Shaping a minibinder against an IS30 family transposase

The starting design is an 81-residue minibinder that rests two helices and a strand against a mostly helical surface of its target, an IS30 family transposase from a Rickettsia endosymbiont of Gonocerus acuteangulatus. All structures and binding changes described here are computed predictions, not experimental observations.

Target sequence: MATKKVEVGHFEADLTFHKGNQSMNIGALVDKKSQKIILVLNNSKRATTVTNGFLRKIKTLPNSVRKTITMDNGKEFVGHVAYRLFGFQTFFCDPYRPRQKALVEKMNSMIHRILPKNTDITTVTQRGLDNVAEILNNMPRKIFGYKTPNEIWAENL

Starting binder: MDYVELELDGEIYKLYPGNEESQEEFAKALAEAIRKENGEEEITEKVIAEAEELAELFFERAAEMVAEARRKEAENGNDNN

Structure prediction before any mutation:
């Protein structure tokens, strides 16, 4: 069944990398309805490192918004077990759904406007990323009639 | 209800919240599953540490689920009898 994103709790997950470091990365969870973003600093790109990072963030979410996570890597069974235990259904990206990739690309672009790709990621902290997320989540969006992602998120809880 | 049951790598595990032996057993199972997923011959110290962190998160969640199930059982017990 085709869905418009009329409710919060459907996340898309992705990793983005900075110049000169192919291991450390920023993990992002983006809610498809509100475009609210959650950011995690990962010290490696290992699947378990990324999974641990996302779990520490999603365990603070209300049960009512733990609906789905869509990821690029559908073969990672430990990660799927973890997210499902925490109340999410897991899916991997359909290569023929460009709207999902467009949202991730937009969010990565917005992150890099605050933390340019030439930033030395070893100087970045989780607190710094939380601040970046708050900037983005409080930025008025034309698509929302200039409401913020946080406002759309709150209205749809 | 005093445990959560889940399948990992084709095996069924019972996660007993608050039981250190149960958590240690599951952390070892996670480390082995991670080794297999990575195609590695040995479990490294980094994999052990990550598996232990993951097991803590799993058992924290299991404790929440057991507590919720017990609340629902208490509510329903009067209605069923």
């Amino acid at each position: 069944m085709a869905t418009k994103k009329v409710e919060v709790g459907h996340f898309e997950a992705d990793l983005t990398f900075h110049k000169g470091n192919q291991s450390m990365n920023i993990g992002a969870l983006v809610d498809k309805k509100s475009q609210k973003i959650i950011l995690v600093l990962n010290n490696s790109k290992r699947a378990t490192t990324v999974t641990n990072g996302f779990l520490r963030k999603i365990k603070t979410l209300p049960n009512s918004v733990r609906k789905t996570i869509t990821m690029d890597n559908g073969k990672e069974f430990v990660g799927h077990v973890a997210y499902r235990l925490f109340g999410f259904q897991t899916f991997f990206c359909d290569p023929y759904r460009p709207r999902q990739k467009a949202l991730v690309e937009k969010m990565n672009s917005m992150i890099h406007r605050i933390l340019p790709k030439n930033t030395d990621i070893t100087t970045v902290t989780q607190r710094g990323l939380d601040n970046v997320a708050e900037i983005l989540n409080n930025m008025p969006r034309k698509i929302f009639g200039y409401k913020t992602p946080n406002e759309i998120w709150a209205e749809n809880l | 209800m005093d445990y959560v049951e889940l399948e990992l790598d084709g095996e069924i595990y019972k996660l007993y919240p608050g039981n250190e032996e149960s958590q240690e057993e599951f952390a070892k199972a996670l480390a082995e599953a991670i080794r297999k997923e990575n195609g590695e011959e040995e479990i490294t110290e980094k994999v052990i540490a990550e598996a232990e962190e993951l097991a803590e998160l799993f058992f924290e969640r299991a404790a929440e689920m057991v507590a919720e199930a017990r609340r629902k059982e208490a509510e329903n017990g009067n209605d069923n009898n």

The binder's second helix supplies most of the interface. Its Glu50, Glu53 and Glu60 form salt bridges with target Arg46, Arg56 and Lys59, respectively, while its Leu57, Phe58, Arg61 and Met65 cover a nonpolar surface that includes target Leu55, Val81, Ala82, Leu85 and Phe86. From the first helix, Ile34 meets target Thr48 and Val78, and Glu37 lies against target Glu76 and Phe77. Each step makes one swap in the current lead, the best binder so far.

If E7L is made in the first strand, binding will probably be compromised. Both glutamate and leucine only graze target Val81, so the swap gives up a charge without gaining nonpolar packing. The contacts offer no clear cause for the loss, and Glu7 stays.

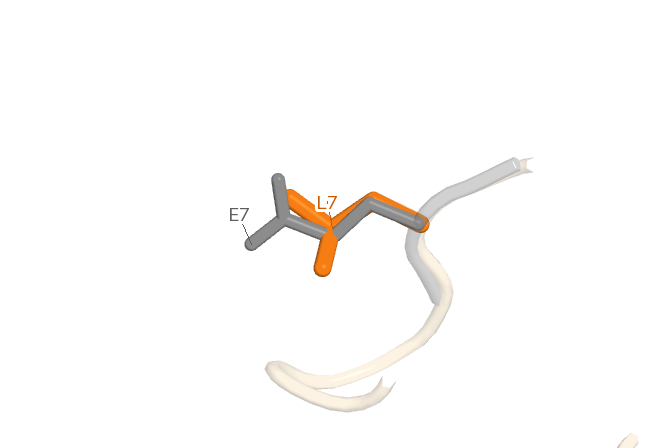
The E7L site, with the old side chain in gray and the new in orange; target residues, blue in other close-ups, are too distant to appear. Each close-up shows one of several predicted models, with close polar atoms joined by dashes; only those that persist from model to model count as bonds in the text.

For K46Q, in the second helix, the predicted direction of binding is upward. Binder Lys46 makes only glancing contact with target Arg46, whereas glutamine settles against it. A neutral amide probably approaches the arginine more easily than another positive charge does. This variant becomes the current lead.

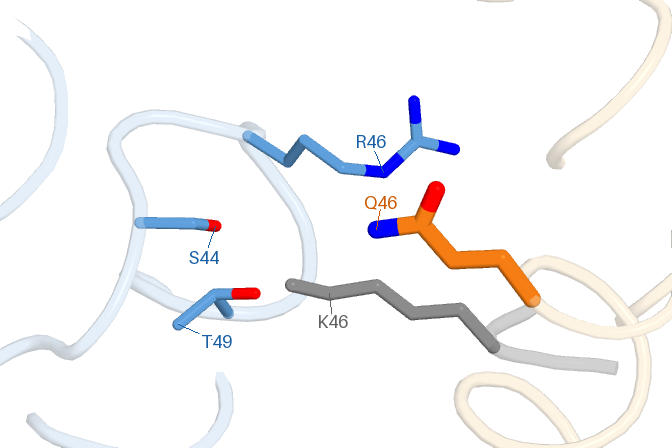
K46Q beside target Ser44, Arg46 and Thr49.

E7L, now made alongside Gln46, is predicted to weaken binding. Either side chain again just brushes target Val81, leaving the decline unexplained, and the swap is dropped.

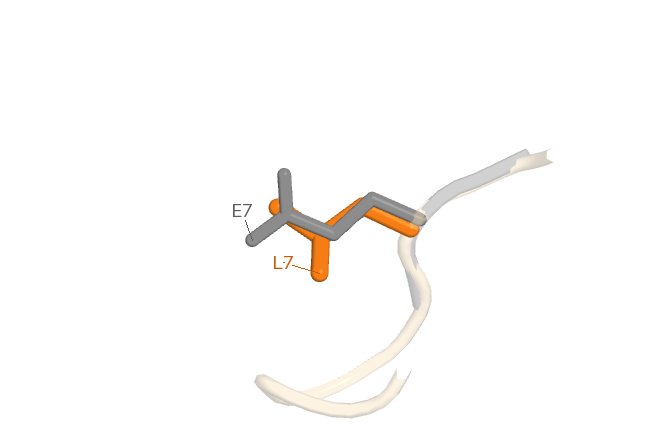
E7L, with no target residue near enough to draw.

If F58Y is made in the second helix, binding will probably be severely compromised. Phe58 sits against target Val81, Ala82 and Leu85, but with tyrosine the binder cannot be placed reliably on the target. The only added group is a hydroxyl, which suggests that this nonpolar patch lacks either room or a hydrogen-bond partner for it. The current lead stands.

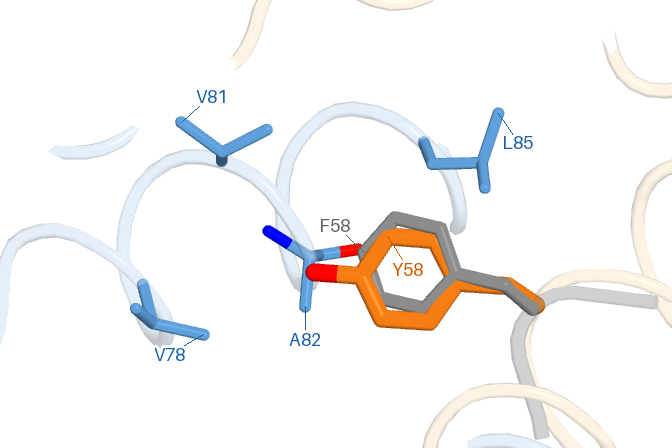
F58Y among target Val78, Val81, Ala82 and Leu85.

With A33L, in the first helix, predicted binding moves downward. Alanine scarcely reaches target Val78, while leucine rests on target Phe77. Elsewhere, binder Leu8 gains contact with target Val81, binder Glu37 meets target Phe77, and binder Glu53 forms a hydrogen bond to target Asn52. These gains do not explain the result, but they show that added contact need not make a better design. Ala33 is retained.

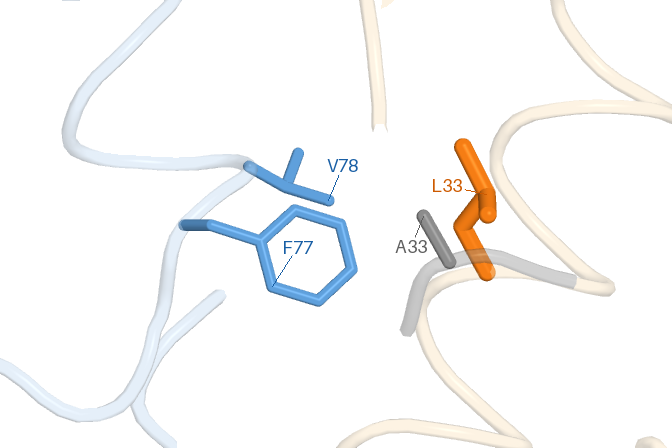
A33L near target Phe77 and Val78.

F58M is predicted to improve binding. Methionine keeps the contacts that phenylalanine makes with target Ala82 and Leu85, while giving up Val81. Its flexible, nonpolar chain may fit this patch more comfortably than a rigid ring, and it carries no hydroxyl to bury as tyrosine does. The current lead now holds both Gln46 and Met58.

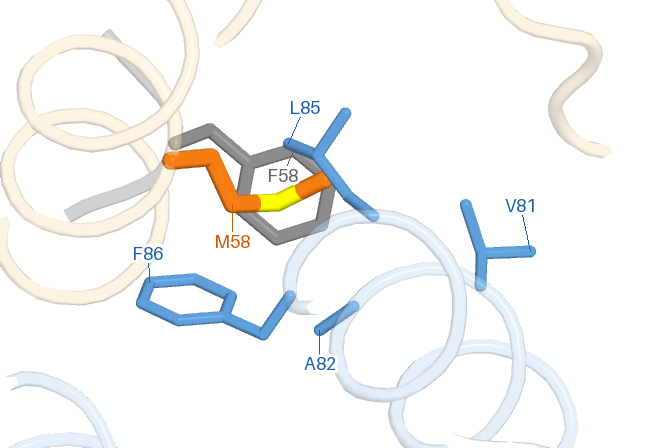
F58M with target Val81, Ala82, Leu85 and Phe86.

If E56D is made in the second helix, binding will probably be untouched. The swap shortens the side chain and preserves its charge, and neither version holds a lasting contact with the target. The binder keeps Glu56.

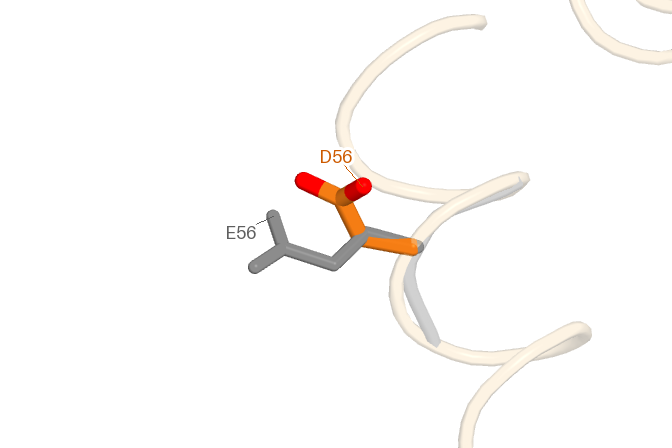
E56D, with no target residue within drawing range.

For E50Y, also in the second helix, the predicted direction is steeply downward. Glu50 lies against target Arg46 and Thr48, forms a salt bridge with that arginine, hydrogen-bonds to target Thr49 and makes a backbone hydrogen bond with target Asn52. The tyrosine variant has no dependable bound arrangement. A bulky neutral ring presumably cannot replace a carboxylate in this polar network, and the swap is discarded.

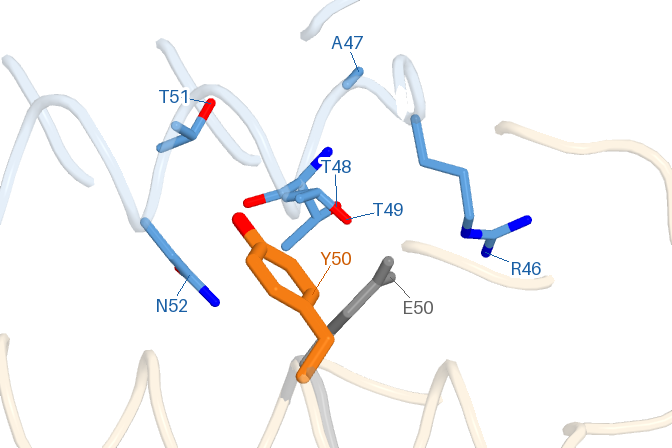
E50Y laid onto the earlier design's pose, near target Arg46, Thr48, Thr49 and Asn52.

L30F, in the first helix, is predicted to weaken binding greatly. Leucine only skims target Val78, whereas phenylalanine presses against it. Binder Glu50 gains a hydrogen bond to target Thr48 and contact with Thr49, but loses its packing against target Arg46. Binder Leu57 trades target Asn52 for Lys59. The larger ring may disturb how the helices sit together, spreading its effect across the interface. Leu30 stays.

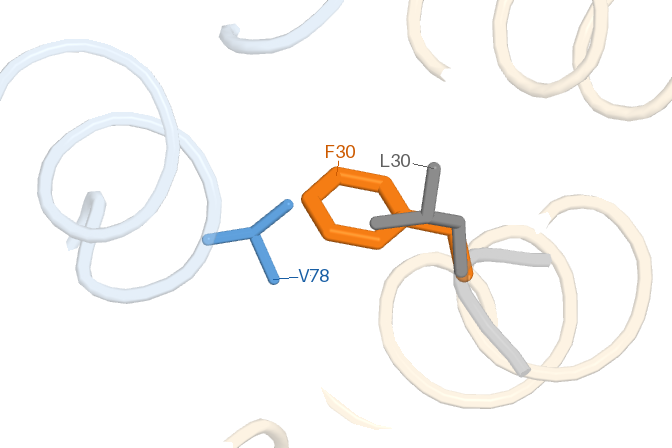
L30F next to target Val78.

If E68D is made farther along the second helix, binding is expected to stay about the same. Neither acid engages the target steadily, so side-chain length appears to matter little here. The swap is not kept.

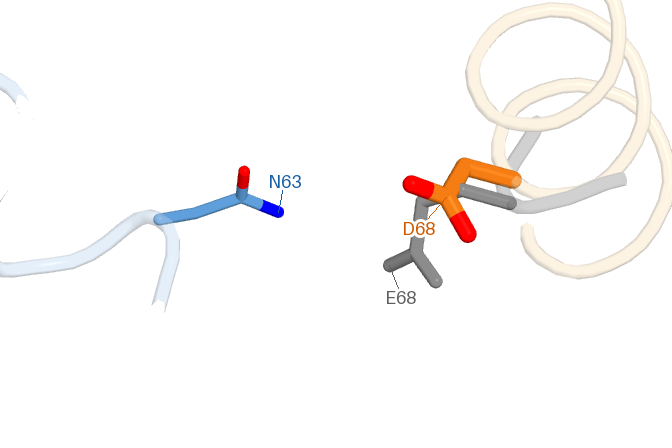
E68D with target Asn63.

For E7L, this time in the binder carrying Gln46 and Met58, predicted binding is level. Both residues remain at the fringe of target Val81. The contacts do not show why the earlier penalty fades, but leucine has helped in none of these backgrounds, and Glu7 remains.

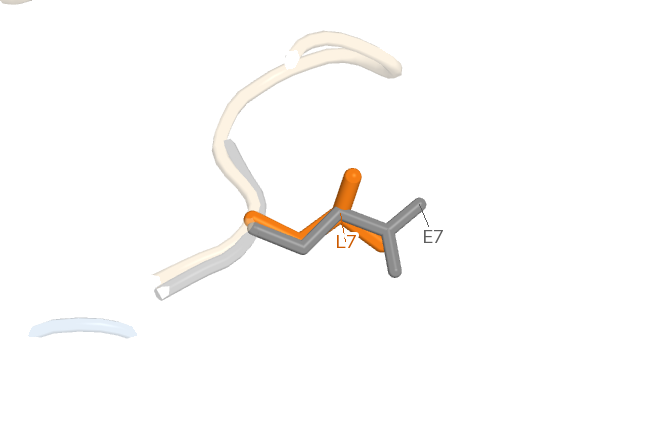
The E7L swap, with no target residue close enough to show.

E37R, in the first helix, sharply weakens predicted binding. Glu37 contacts target Lys75, Glu76 and Val78 and hydrogen-bonds to the backbone of target Phe77 and Val78. Arginine still meets Lys75 and Val78, but bonds to target Asn73 instead, and the binder shifts. Its Glu7 gains a backbone hydrogen bond with target Arg84, and its Leu54 and Met58 reach target Thr51 and Val81, respectively.

In exchange, binder Ile34 leaves target Thr48, binder Glu40 loses its salt bridge to target Arg46, and binder Glu50 loses its hydrogen bond to target Thr49. A carboxylate can accept hydrogen bonds from backbone amides, which an arginine side chain cannot, so Glu37 probably helps hold the whole binder in register. It stays in the current lead.

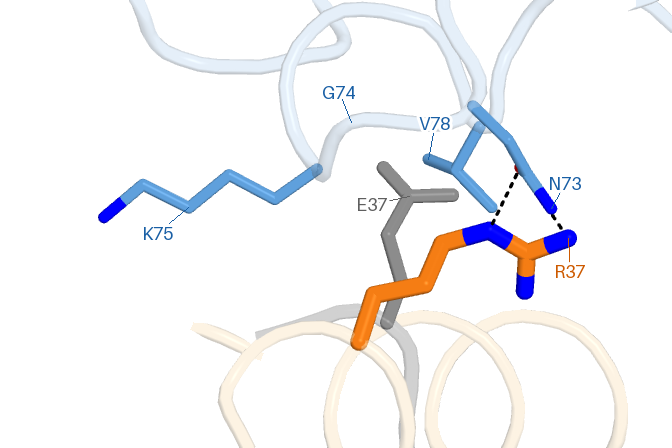
E37R with the old binder laid onto the new pose, beside target Asn73, Gly74, Lys75 and Val78.

If A74I is made late in the second helix, binding will probably be unaffected. Neither residue has a stable contact with the target, so the added nonpolar bulk seems to find nothing to cover. Ala74 is kept.

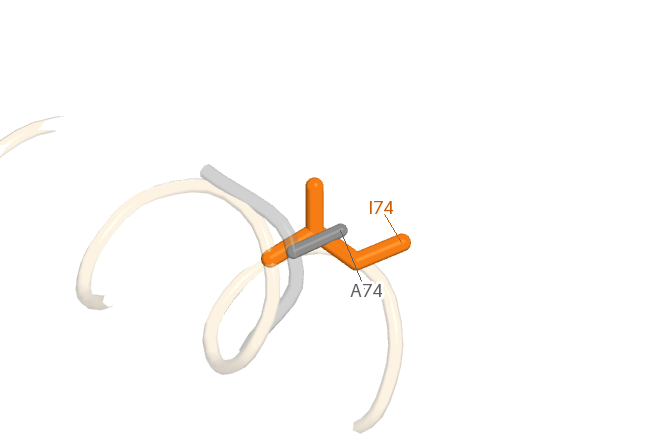
A74I, with the target too far away to draw.

With Q23K, in the first helix, predicted binding moves in neither direction. Both side chains stay clear of the interface, leaving the new charge without a steady target partner. The current lead is unchanged.

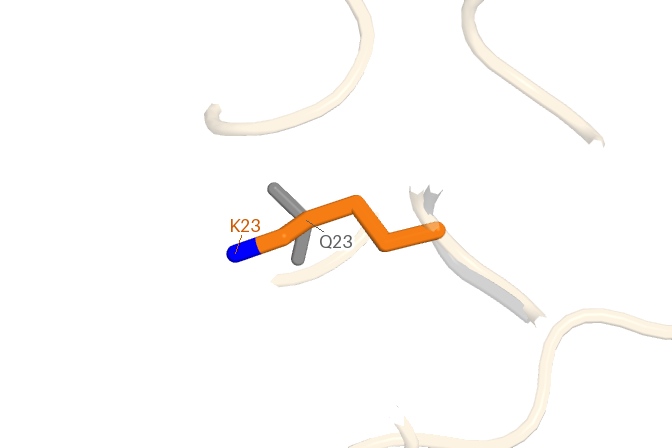
Q23K, with no target residue in view.

N80P has no appreciable effect on predicted binding. Neither residue makes lasting contact with the target. Proline usually disrupts a helix, but so near the end of the chain there is probably little to disrupt. The swap is not carried forward.

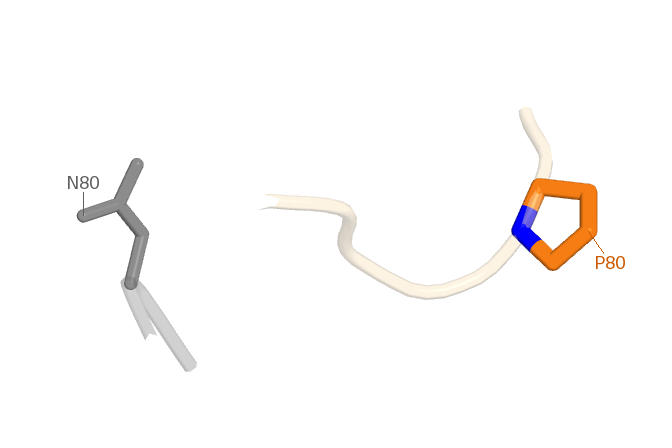
N80P with the old binder laid onto the new pose and no target residue nearby.

If L6V is made in the first strand, binding will probably be much the same. Leu6 touches target Val81 and Leu85, while the shorter valine reaches only Leu85. Binder Leu57 also loses contact with target Arg56. These particular contacts appear dispensable, but with nothing gained, Leu6 stays.

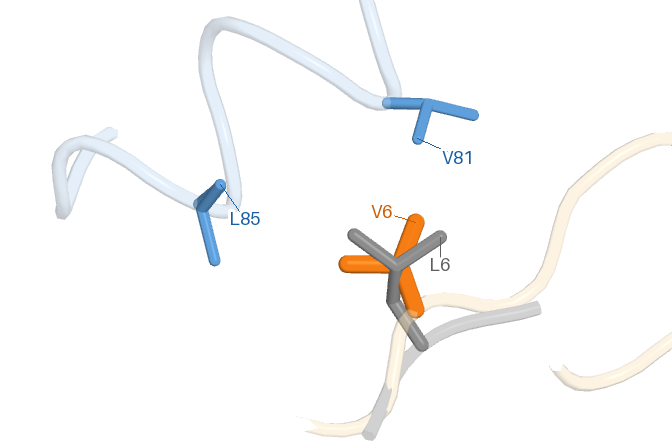
L6V beside target Val81 and Leu85.

For E60W, in the second helix, predicted binding holds steady. Glutamate's salt bridge to target Lys59 gives way to a tryptophan lying against that lysine and target Phe86, and binder Glu64 gains a salt bridge to target Arg66. The new interactions plausibly offset the lost one. The current lead keeps Glu60.

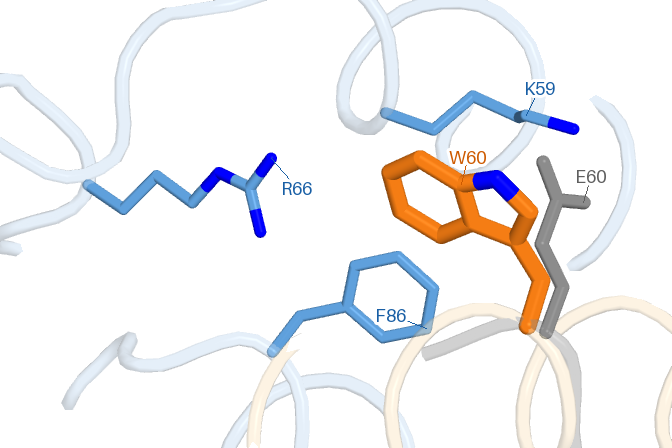
E60W with target Lys59, Arg66 and Phe86.

I34R, in the first helix, is predicted to weaken binding severely. Isoleucine nestles against target Thr48 and Val78, while the arginine variant finds no convincing placement. A long, charged side chain probably suits this compact contact poorly, and nearby target Arg46 may repel it. Ile34 is retained.

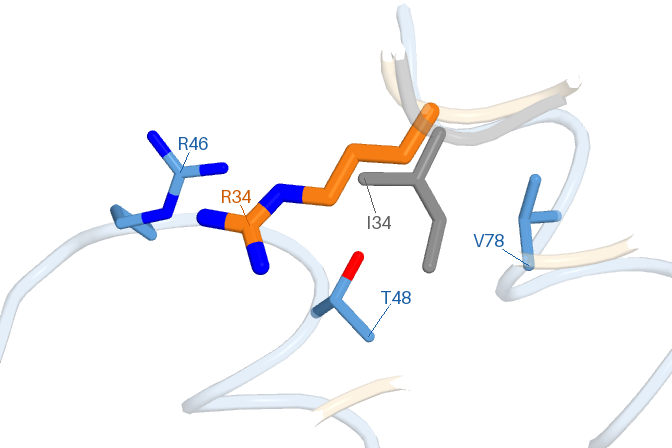
I34R laid onto the earlier design's pose, with target Arg46, Thr48 and Val78.

If E50L is made, binding will probably be badly compromised. Leucine can reproduce neither glutamate's salt bridge to target Arg46 nor its hydrogen bond to target Thr49, and the bound position becomes uncertain. Since leucine and the larger tyrosine both fare so poorly, loss of the carboxylate is a likelier cause than bulk alone. Glu50 stays.

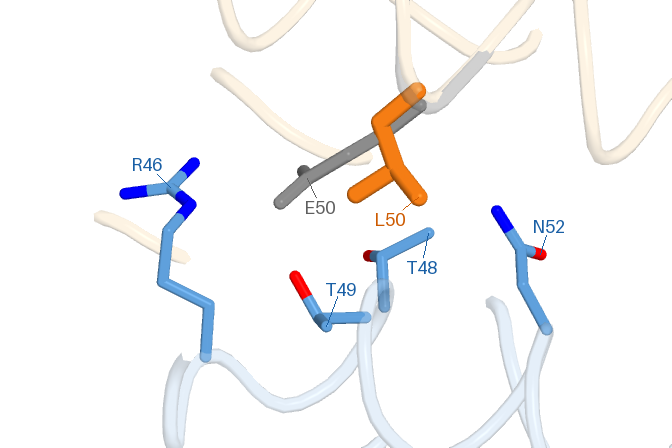
E50L laid onto the earlier design's pose, with target Arg46, Thr48, Thr49 and Asn52.

The best design overall carries K46Q and F58M. It is predicted to bind far better than the starting design, and its interface is modelled with confidence.

Final binder: MDYVELELDGEIYKLYPGNEESQEEFAKALAEAIRKENGEEEITEQVIAEAEELAELMFERAAEMVAEARRKEAENGNDNN

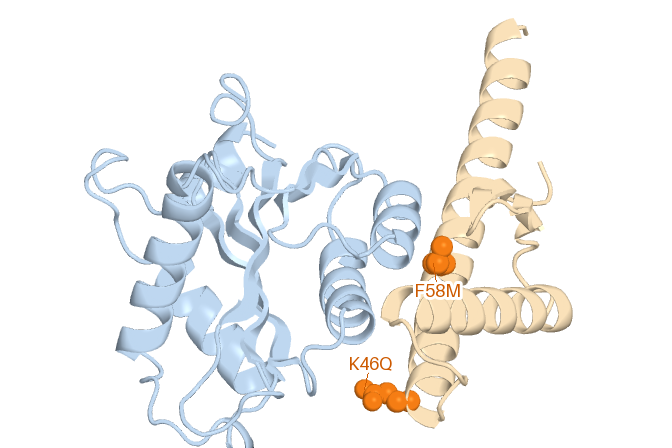
The final complex, with the target in pale blue, the binder in pale orange, and binder Gln46 and Met58 as orange spheres.

The predictions favor a binder that meets this target with well-placed acids and closely fitted nonpolar side chains. Binder Glu50 serves the polar site around target Arg46 and Thr49, and binder Glu37 holds the backbone of target Phe77 and Val78. At binder position 46, neutral glutamine is preferred to lysine. Position 34 suits a compact hydrophobe such as isoleucine against target Thr48 and Val78, and position 58 does best with methionine against target Ala82 and Leu85. Binder Glu40, Glu53, Leu57, Arg61 and Met65 round out the interface, although no swap tests them.

The predictions disfavor arginine at binder positions 34 and 37, loss of the acid at 50, tyrosine at 58, and larger side chains at 30 and 33, while leucine at 7 is neutral at best. Position 6 tolerates valine and position 60 tryptophan, and the swaps away from the interface leave predicted binding about where it is.